Interviewer: What is the target?

Designer: A dynein light chain from Didymodactylos carnosus, possibly just one domain of the protein. The binder is a nanobody.

Interviewer: The target sequence is MSSIKSTSSSHVKASEMNSRMEQDAVEVAREALSRASSEREAAEHIKRHFDQKHRPNNWSCIVGRNFGSYVSYAQDHFINFSVGPTDVLLFRNS

The starting nanobody is DVQLVESGGGLVQPGGSLRLSCAASESIVSKYRMAWYRQGPGEQRELVAVIYSNGKINYADSVKGRFTISRDNAKNMVYLLMSNLRPEDTAVYYCNRKNDDPWGQGTQVTVSS

Here is the predicted structure of the unmutated complex.
């Protein structure tokens, strides 16, 4: 009973990504959050996925709850969304 | 699918002003970058102005200082205030999430004496 799989809804909070990249971000985040043993591991998984799939490979990812953020990022390469209670911030540095 | 409906176009004399409106069918204006484009007779569609989710704004050089993009998140509306209009501003104007949506019908702006 304790192993509850994430079927949680996702909710975009702010996005400068095109639809294809946005969908990729949501999908990899759902996978990462369902498999990772920590938020740091989930963030690493998401970041590495984007580095591999969406060049140039200079992505950063933050995963957690109840955090504020304000970051610089490359134009059009930013998304902030939630998966269930967890927030994900994903952006490319430049 | 998101529907974006442009309105507010018309016939205006050089030097005149118009305000264009874009109504979105879903609550997206606060969350996504929103842009105005225009397409003149026989021309390619060109980017006019962009307002980003964080409030940053960019304008095409040809309209800088004359056009102002803004939004009303509560009403889910995007606006383009056009001042000091010139004949070369004649075009069909469209709003879009920076080329991420199907194009609407647009609204015609005609500037002639």
């Amino acid at each position: 009973m304790s192993s509850i799989k994430s079927t949680s809804s996702s909710h975009v909070k702010a996005s400068e990504m095109n639809s294809r990249m946005e969908q990729d971000a949501v999908e990899v985040a759902r996978e990462a959050l369902s498999r990772a043993s920590s938020e740091r591991e989930a963030a690493e998984h998401i970041k590495r996925h984007f580095d591999q799939k969406h060049r140039p490979n200079n992505w950063s990812c933050i995963v957690g709850r109840n955090f504020g953020s304000y970051v610089s990022y490359a134009q059009d390469h930013f998304i902030n969304f939630s998966v269930g209670p967890t927030d994900v911030l994903l952006f490319r540095n430049s | 699918d998101v529907q974006l409906v442009e309105s507010g176009g018309g016939l205006v004399q050089p030097g005149g002003s118009l305000r264009l409106s874009c109504a979105a069918s879903e609550s997206i204006v606060s969350k996504y970058r929103m842009a105005w484009y225009r397409q003149g007779p026989g021309e390619q569609r060109e980017l006019v102005a962009v307002i980003y989710s964080n409030g940053k704004i960019n304008y095409a050089d040809s309209v800088k200082g004359r056009f102002t993009i803004s939004r009303d998140n509560a009403k889910n509306m995007v606006y383009l205030l056009m001042s000091n209009l010139r004949p070369e501003d004649t075009a069909v104007y469209y709003c879009n999430r920076k080329n991420d949506d199907p194009w609407g019908q647009g609204t015609q702006v005609t500037v002639s004496s």

Numbering runs sequentially along each chain. Where is the site?

Designer: It covers a target strand from Val12 to Ser15, a loop from Glu16 to Asn18, helical Ser19, Arg20 and Glu22, and loop residues Tyr70, Tyr73, Gln75 and Asp76. All structures and binding outcomes here are computed, not measured.

Interviewer: How does the nanobody sit at first?

Designer: In CDR1, its Lys31 forms a backbone hydrogen bond with target Ser15, Tyr32 hydrogen-bonds to target Glu22, and Arg33 pairs with target Asp76. In CDR2, Tyr52 and Asn54 hydrogen-bond to target Gln75 and Tyr73 respectively. In CDR3, Lys98 also pairs with target Asp76, while Asp100 hydrogen-bonds to target Ser19.

Interviewer: The first round changes the binder's isoleucine 57 to leucine, lysine 98 to tyrosine and aspartate 101 to proline. What happens?

Designer: Predicted affinity decreases sharply, and no reliable binding pose emerges. Only Lys98 had a steady contact, its salt bridge to target Asp76, which neutral tyrosine cannot make. That may matter, but the substitutions aren't separated. The starting sequence remains the working design.

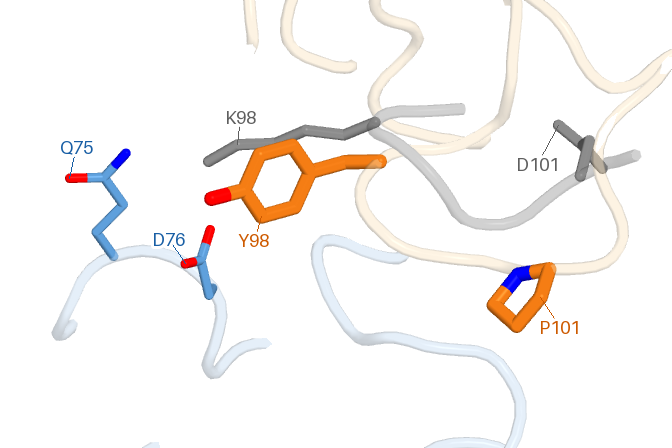
Binder lysine 98 to tyrosine and aspartate 101 to proline near target Gln75 and Asp76, with old side chains gray, new ones orange and target residues blue. Throughout, dashed lines are the polar contacts of just the one model drawn; some don't hold up in repeat predictions, and the text doesn't count them.

Interviewer: What about tyrosine 52 to isoleucine, asparagine 58 to lysine and lysine 98 to arginine?

Designer: Predicted affinity is much higher, and this becomes the working design. The pose shifts. Binder Arg98 lies against target Asn18 and Ser19, and its salt bridge goes to Glu22 instead of Asp76. Ile52 still touches target Glu16 but gives up tyrosine's contacts with Gln75, and Lys58 has no steady partner.

Binder Arg33 trades a hydrogen bond to the target's Glu16 backbone for one with Ser15, and Asp100 gains one to the target's Arg20 backbone. No single substitution can take the credit.

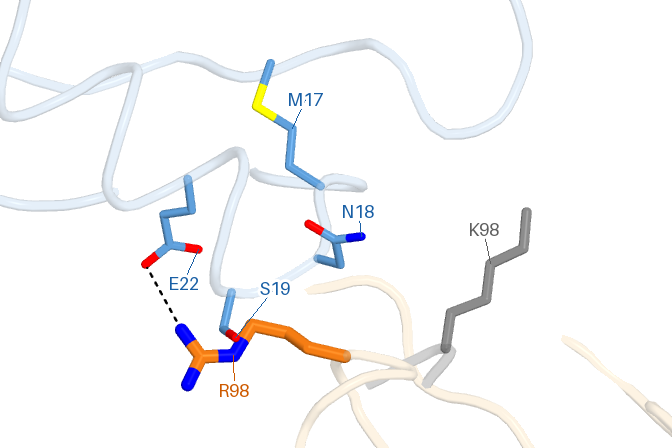
Binder lysine 98 to arginine near target Met17, Asn18, Ser19 and Glu22, with the old binder laid onto the new pose.

Interviewer: And serine 53 to glycine?

Designer: The predicted effect is negative. The binder's serine only grazed target Ala14, and glycine loses that touch. Extra flexibility in CDR2 could also contribute. Serine stays.

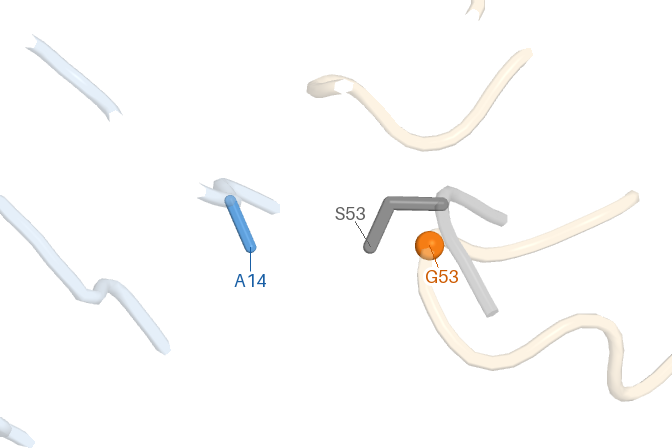
Binder serine 53 to glycine beside target Ala14.

Interviewer: Next is aspartate 101 to alanine.

Designer: The modelled interface deteriorates badly, leaving the binder's placement uncertain. Its Asp101 merely brushed target Ser19, so the contacts don't explain this. The aspartate may help shape CDR3, and it is kept.

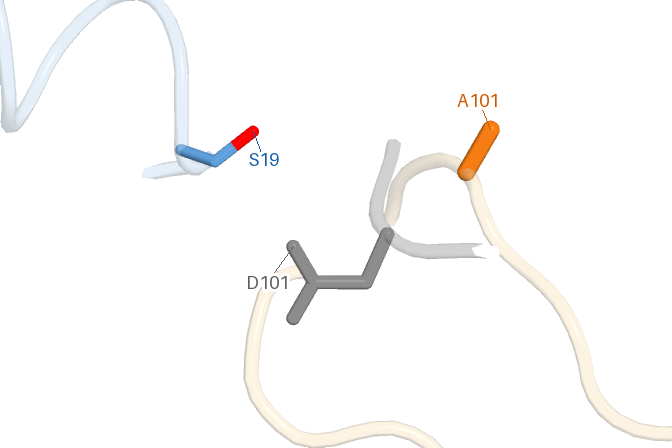
Binder aspartate 101 to alanine near target Ser19.

Interviewer: How does aspartate 100 to glutamine fare?

Designer: It underperforms heavily in silico, with no dependable pose. Binder Asp100 rests against target Asn18 and Ser19, hydrogen-bonding to the Ser19 side chain and the backbone of Ser19 and Arg20. A short carboxylate suits the exposed backbone NH groups at the start of a helix. Glutamine, longer and neutral, probably fits them poorly.

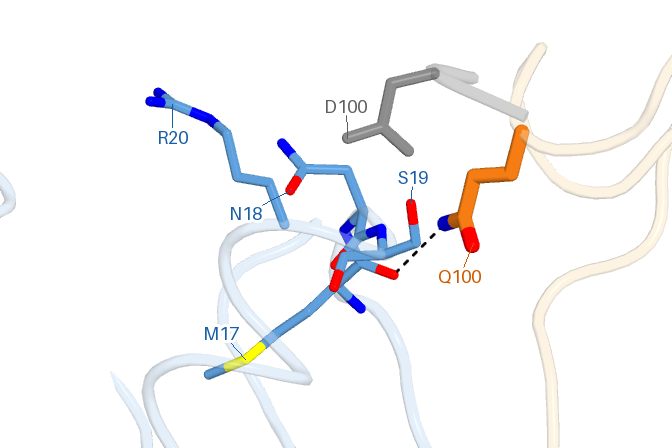
Binder aspartate 100 to glutamine beside target Met17, Asn18, Ser19 and Arg20.

Interviewer: Now tyrosine 32 to serine, asparagine 99 to tyrosine and aspartate 100 to histidine, together.

Designer: Predicted affinity is far lower, and the complex can't be modelled with confidence. Binder Tyr32 covered target Val12 and Ser15 and hydrogen-bonded to Glu22, a span too long for serine. Histidine replaces the carboxylate at the target helix, while Asn99 hardly met target Asn18. The blame can't be divided, and none is kept.

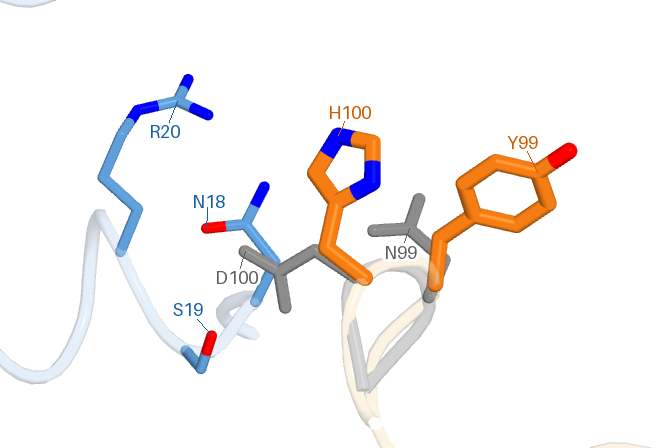
Binder aspartate 100 to histidine and asparagine 99 to tyrosine near target Asn18, Ser19 and Arg20, overlaid on the earlier pose.

Interviewer: What does lysine 31 to aspartate do?

Designer: It has a large negative predicted effect, with no trustworthy pose. Binder Lys31 bonded to target Ser15 through its backbone, which aspartate could also do in principle. Perhaps a negative charge is unwelcome at this acidic site, or aspartate disfavors the strand-like shape needed. Lysine stays.

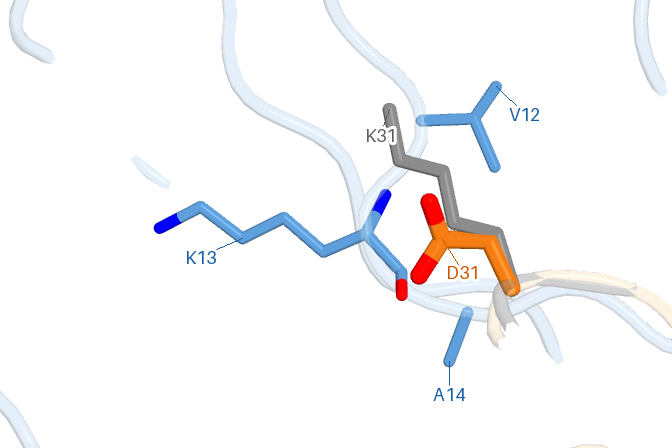
Binder lysine 31 to aspartate near target Val12, Lys13 and Ala14, overlaid on the earlier pose.

Interviewer: And isoleucine 52 to glutamine?

Designer: Predicted affinity decreases. Either side chain lies against target Glu16, and with glutamine the binder's Ser53 even gains hydrogen bonds to that glutamate. The contacts don't account for the decline, so isoleucine stays despite making fewer polar interactions.

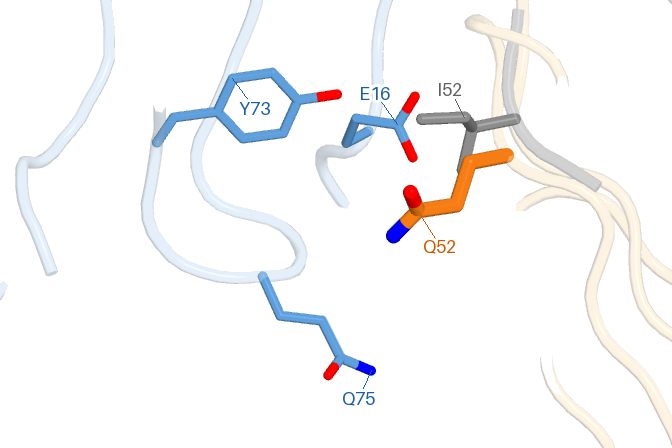
Binder isoleucine 52 to glutamine near target Glu16, Tyr73 and Gln75.

Interviewer: What comes of valine 29 to glycine?

Designer: The variant does much worse in silico and finds no convincing pose. Binder Val29 had no lasting contact with the target, so the cause is probably indirect. It may brace CDR1, which glycine would loosen. Valine is retained.

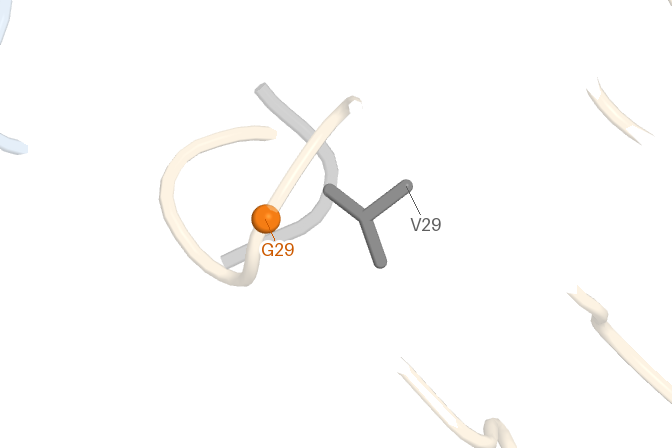
Binder valine 29 to glycine, with no target residue close enough to be drawn.

Interviewer: Take arginine 33 to glycine, isoleucine 52 to leucine and arginine 98 to leucine.

Designer: Predicted affinity falls steeply, and the pose is unresolved. Binder Arg33 and Arg98 formed salt bridges with target Asp76 and Glu22 respectively, and neither replacement is charged. That seems likelier to matter than the milder change beside target Glu16, though this round can't tell. All are dropped.

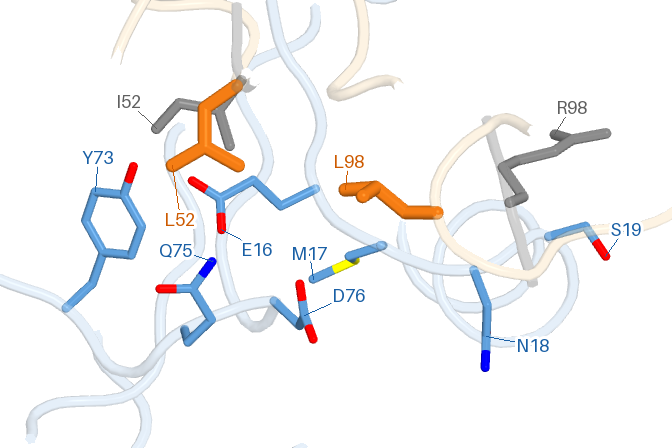
Binder arginine 98 to leucine and isoleucine 52 to leucine near target Glu16 through Ser19, Tyr73, Gln75 and Asp76, overlaid on the earlier pose.

Interviewer: Then tyrosine 32 to glycine, arginine 33 to glutamine and aspartate 100 to threonine?

Designer: Here the modelled interface deteriorates severely, without a credible pose. The binder loses the ring over target Val12 and Ser15, the positive charge facing target Asp76, and the carboxylate at target Ser19. Any of these could be responsible, and the working design stands.

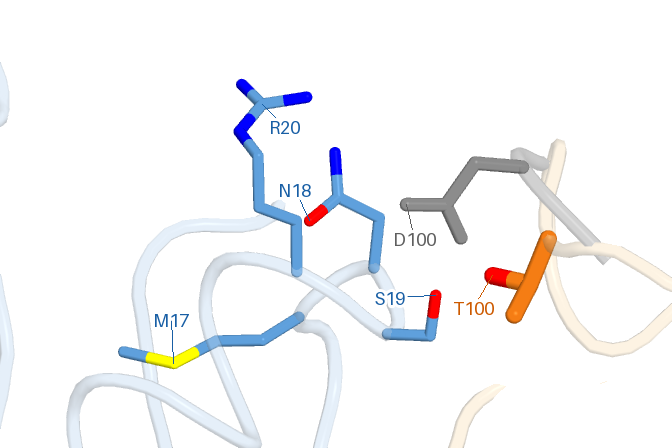
Binder aspartate 100 to threonine near target Met17, Asn18, Ser19 and Arg20, overlaid on the earlier pose.

Interviewer: How about lysine 31 to arginine, arginine 33 to phenylalanine and aspartate 100 to proline?

Designer: The predicted effect is strongly negative, and the binder's position is in doubt. Its residue 31, which bonded to target Ser15, stays positive. But phenylalanine can't form a salt bridge with target Asp76, and proline's side chain can't hydrogen-bond to target Ser19 or Arg20. Those are plausible causes, neither isolated here. Nothing carries forward.

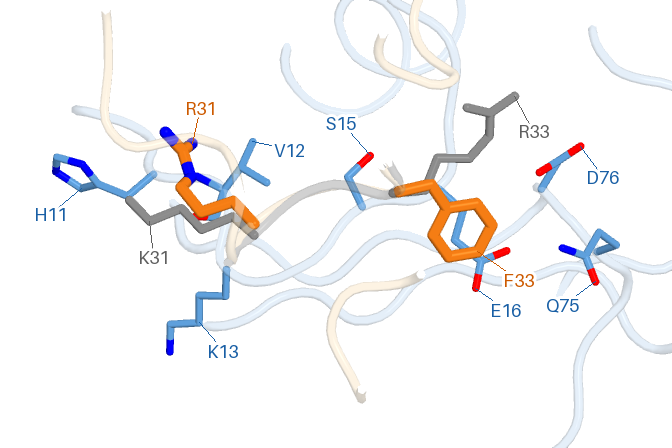
Binder arginine 33 to phenylalanine and lysine 31 to arginine near target His11, Val12, Lys13, Ser15, Glu16, Gln75 and Asp76, overlaid on the earlier pose.

Interviewer: What happens with asparagine 99 to arginine?

Designer: Predicted affinity increases. The binder's asparagine only skimmed target Asn18, whereas arginine reaches target Asp76, lying against it and forming a salt bridge. Length and positive charge together probably explain the gain. Arg99 joins the working design.

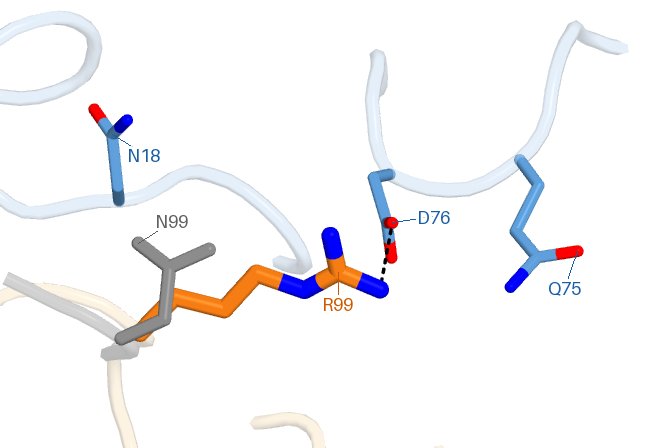
Binder asparagine 99 to arginine near target Asn18, Gln75 and Asp76.

Interviewer: And arginine 98 to tyrosine?

Designer: Predicted affinity is much lower, with no well-defined pose. Binder Arg98 lay along target Asn18 and Ser19 and paired with Glu22. Tyrosine offers bulk without charge, and since it comes alone this time, it suggests that this position needs a flexible, positive side chain. Arginine stays.

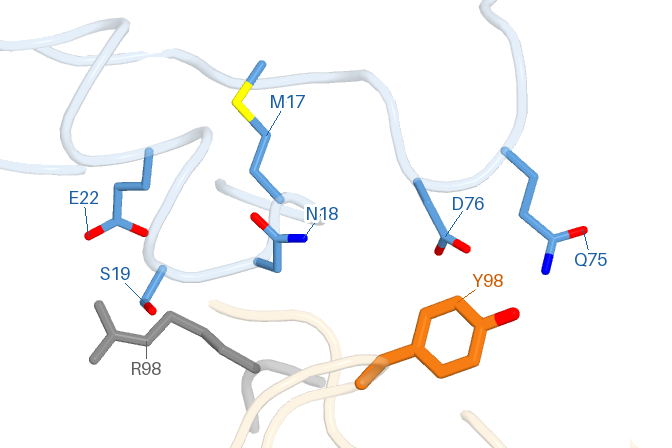
Binder arginine 98 to tyrosine near target Met17, Asn18, Ser19, Glu22, Gln75 and Asp76, overlaid on the earlier pose.

Interviewer: What about lysine 58 to arginine?

Designer: It outperforms the working design in silico and replaces it. The binder's lysine made only glancing contact with target Gln75. Arginine rests against that residue, hydrogen-bonds to it and forms a salt bridge with target Asp76. The charge is unchanged, so the benefit likely comes from the reach and broad hydrogen-bonding surface of the guanidinium group.

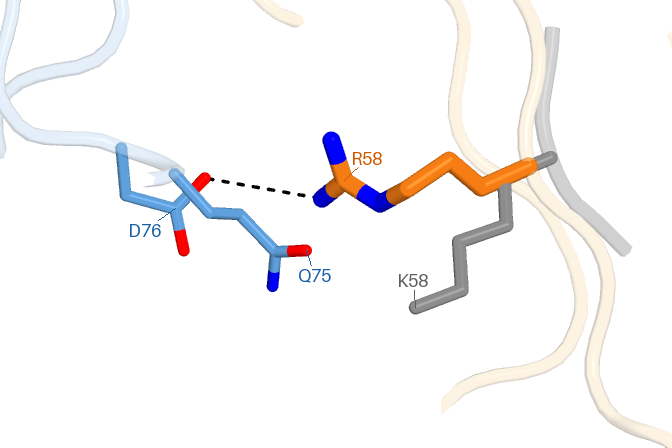
Binder lysine 58 to arginine beside target Gln75 and Asp76.

Interviewer: Now lysine 56 to valine, arginine 99 to tyrosine and aspartate 100 to leucine.

Designer: Predicted affinity decreases greatly, and no pose can be trusted. Binder Lys56 had no regular partner, but Arg99 paired with target Asp76 and hydrogen-bonded to the Glu16 backbone. Leucine also can't reproduce Asp100's hydrogen bonds at the target helix. The CDR3 changes are the likelier culprits, and none of the three is kept.

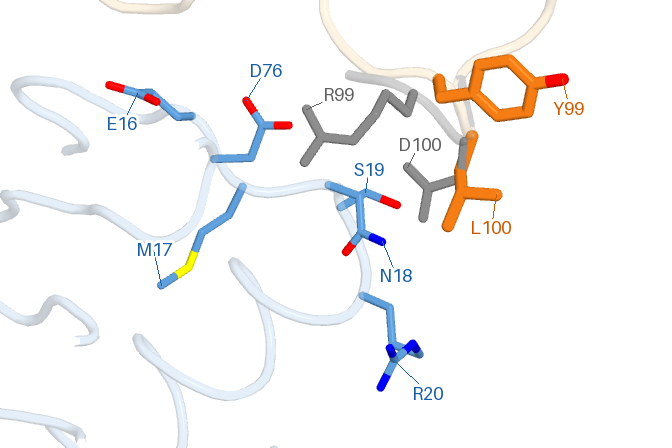
Binder aspartate 100 to leucine and arginine 99 to tyrosine near target Glu16 through Arg20 and Asp76, overlaid on the earlier pose.

Interviewer: Which design comes out best overall?

Designer: The one carrying tyrosine 52 to isoleucine, asparagine 58 to arginine, lysine 98 to arginine and asparagine 99 to arginine. Its predicted affinity is far higher than the starting nanobody's, and its interface is confidently modelled.

Its sequence is DVQLVESGGGLVQPGGSLRLSCAASESIVSKYRMAWYRQGPGEQRELVAVIISNGKIRYADSVKGRFTISRDNAKNMVYLLMSNLRPEDTAVYYCNRRRDDPWGQGTQVTVSS

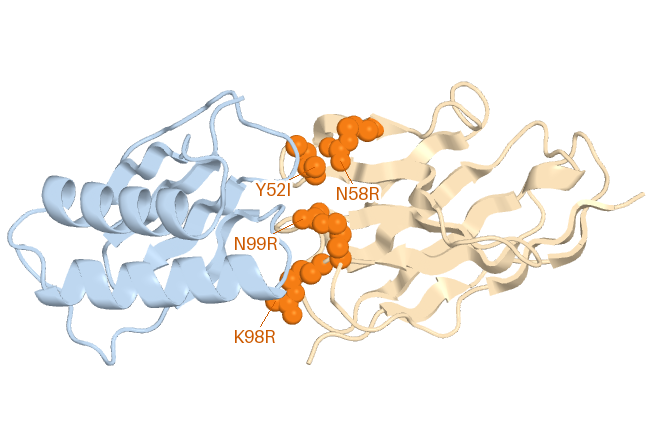
The final complex, with the target pale blue, the binder pale orange and side chains that differ from the start as orange spheres.

Interviewer: So what does this target want from a binder?

Designer: The predictions favor long, positive side chains facing its acidic residues: binder arginines at 33, 58 and 99 around target Asp76, and at 98 for target Glu22. They also favor the binder's short, negative Asp100 at target Ser19 and Arg20.

The modelled CDR1 pairs with target Ser15 through the backbone of Lys31 and Arg33, while Tyr32 supplies a ring for packing and a hydroxyl for target Glu22. Tyr32 and Arg33 change only in combinations, so their individual importance is inferred. Beside target Glu16, isoleucine is preferred to glutamine at binder position 52.

On the binder, the predictions argue against a negative charge at 31, tyrosine at 98 and replacing Asp100. They also argue against trimming Val29, Ser53 or Asp101, which touch the target little or not at all but may hold the loops in shape.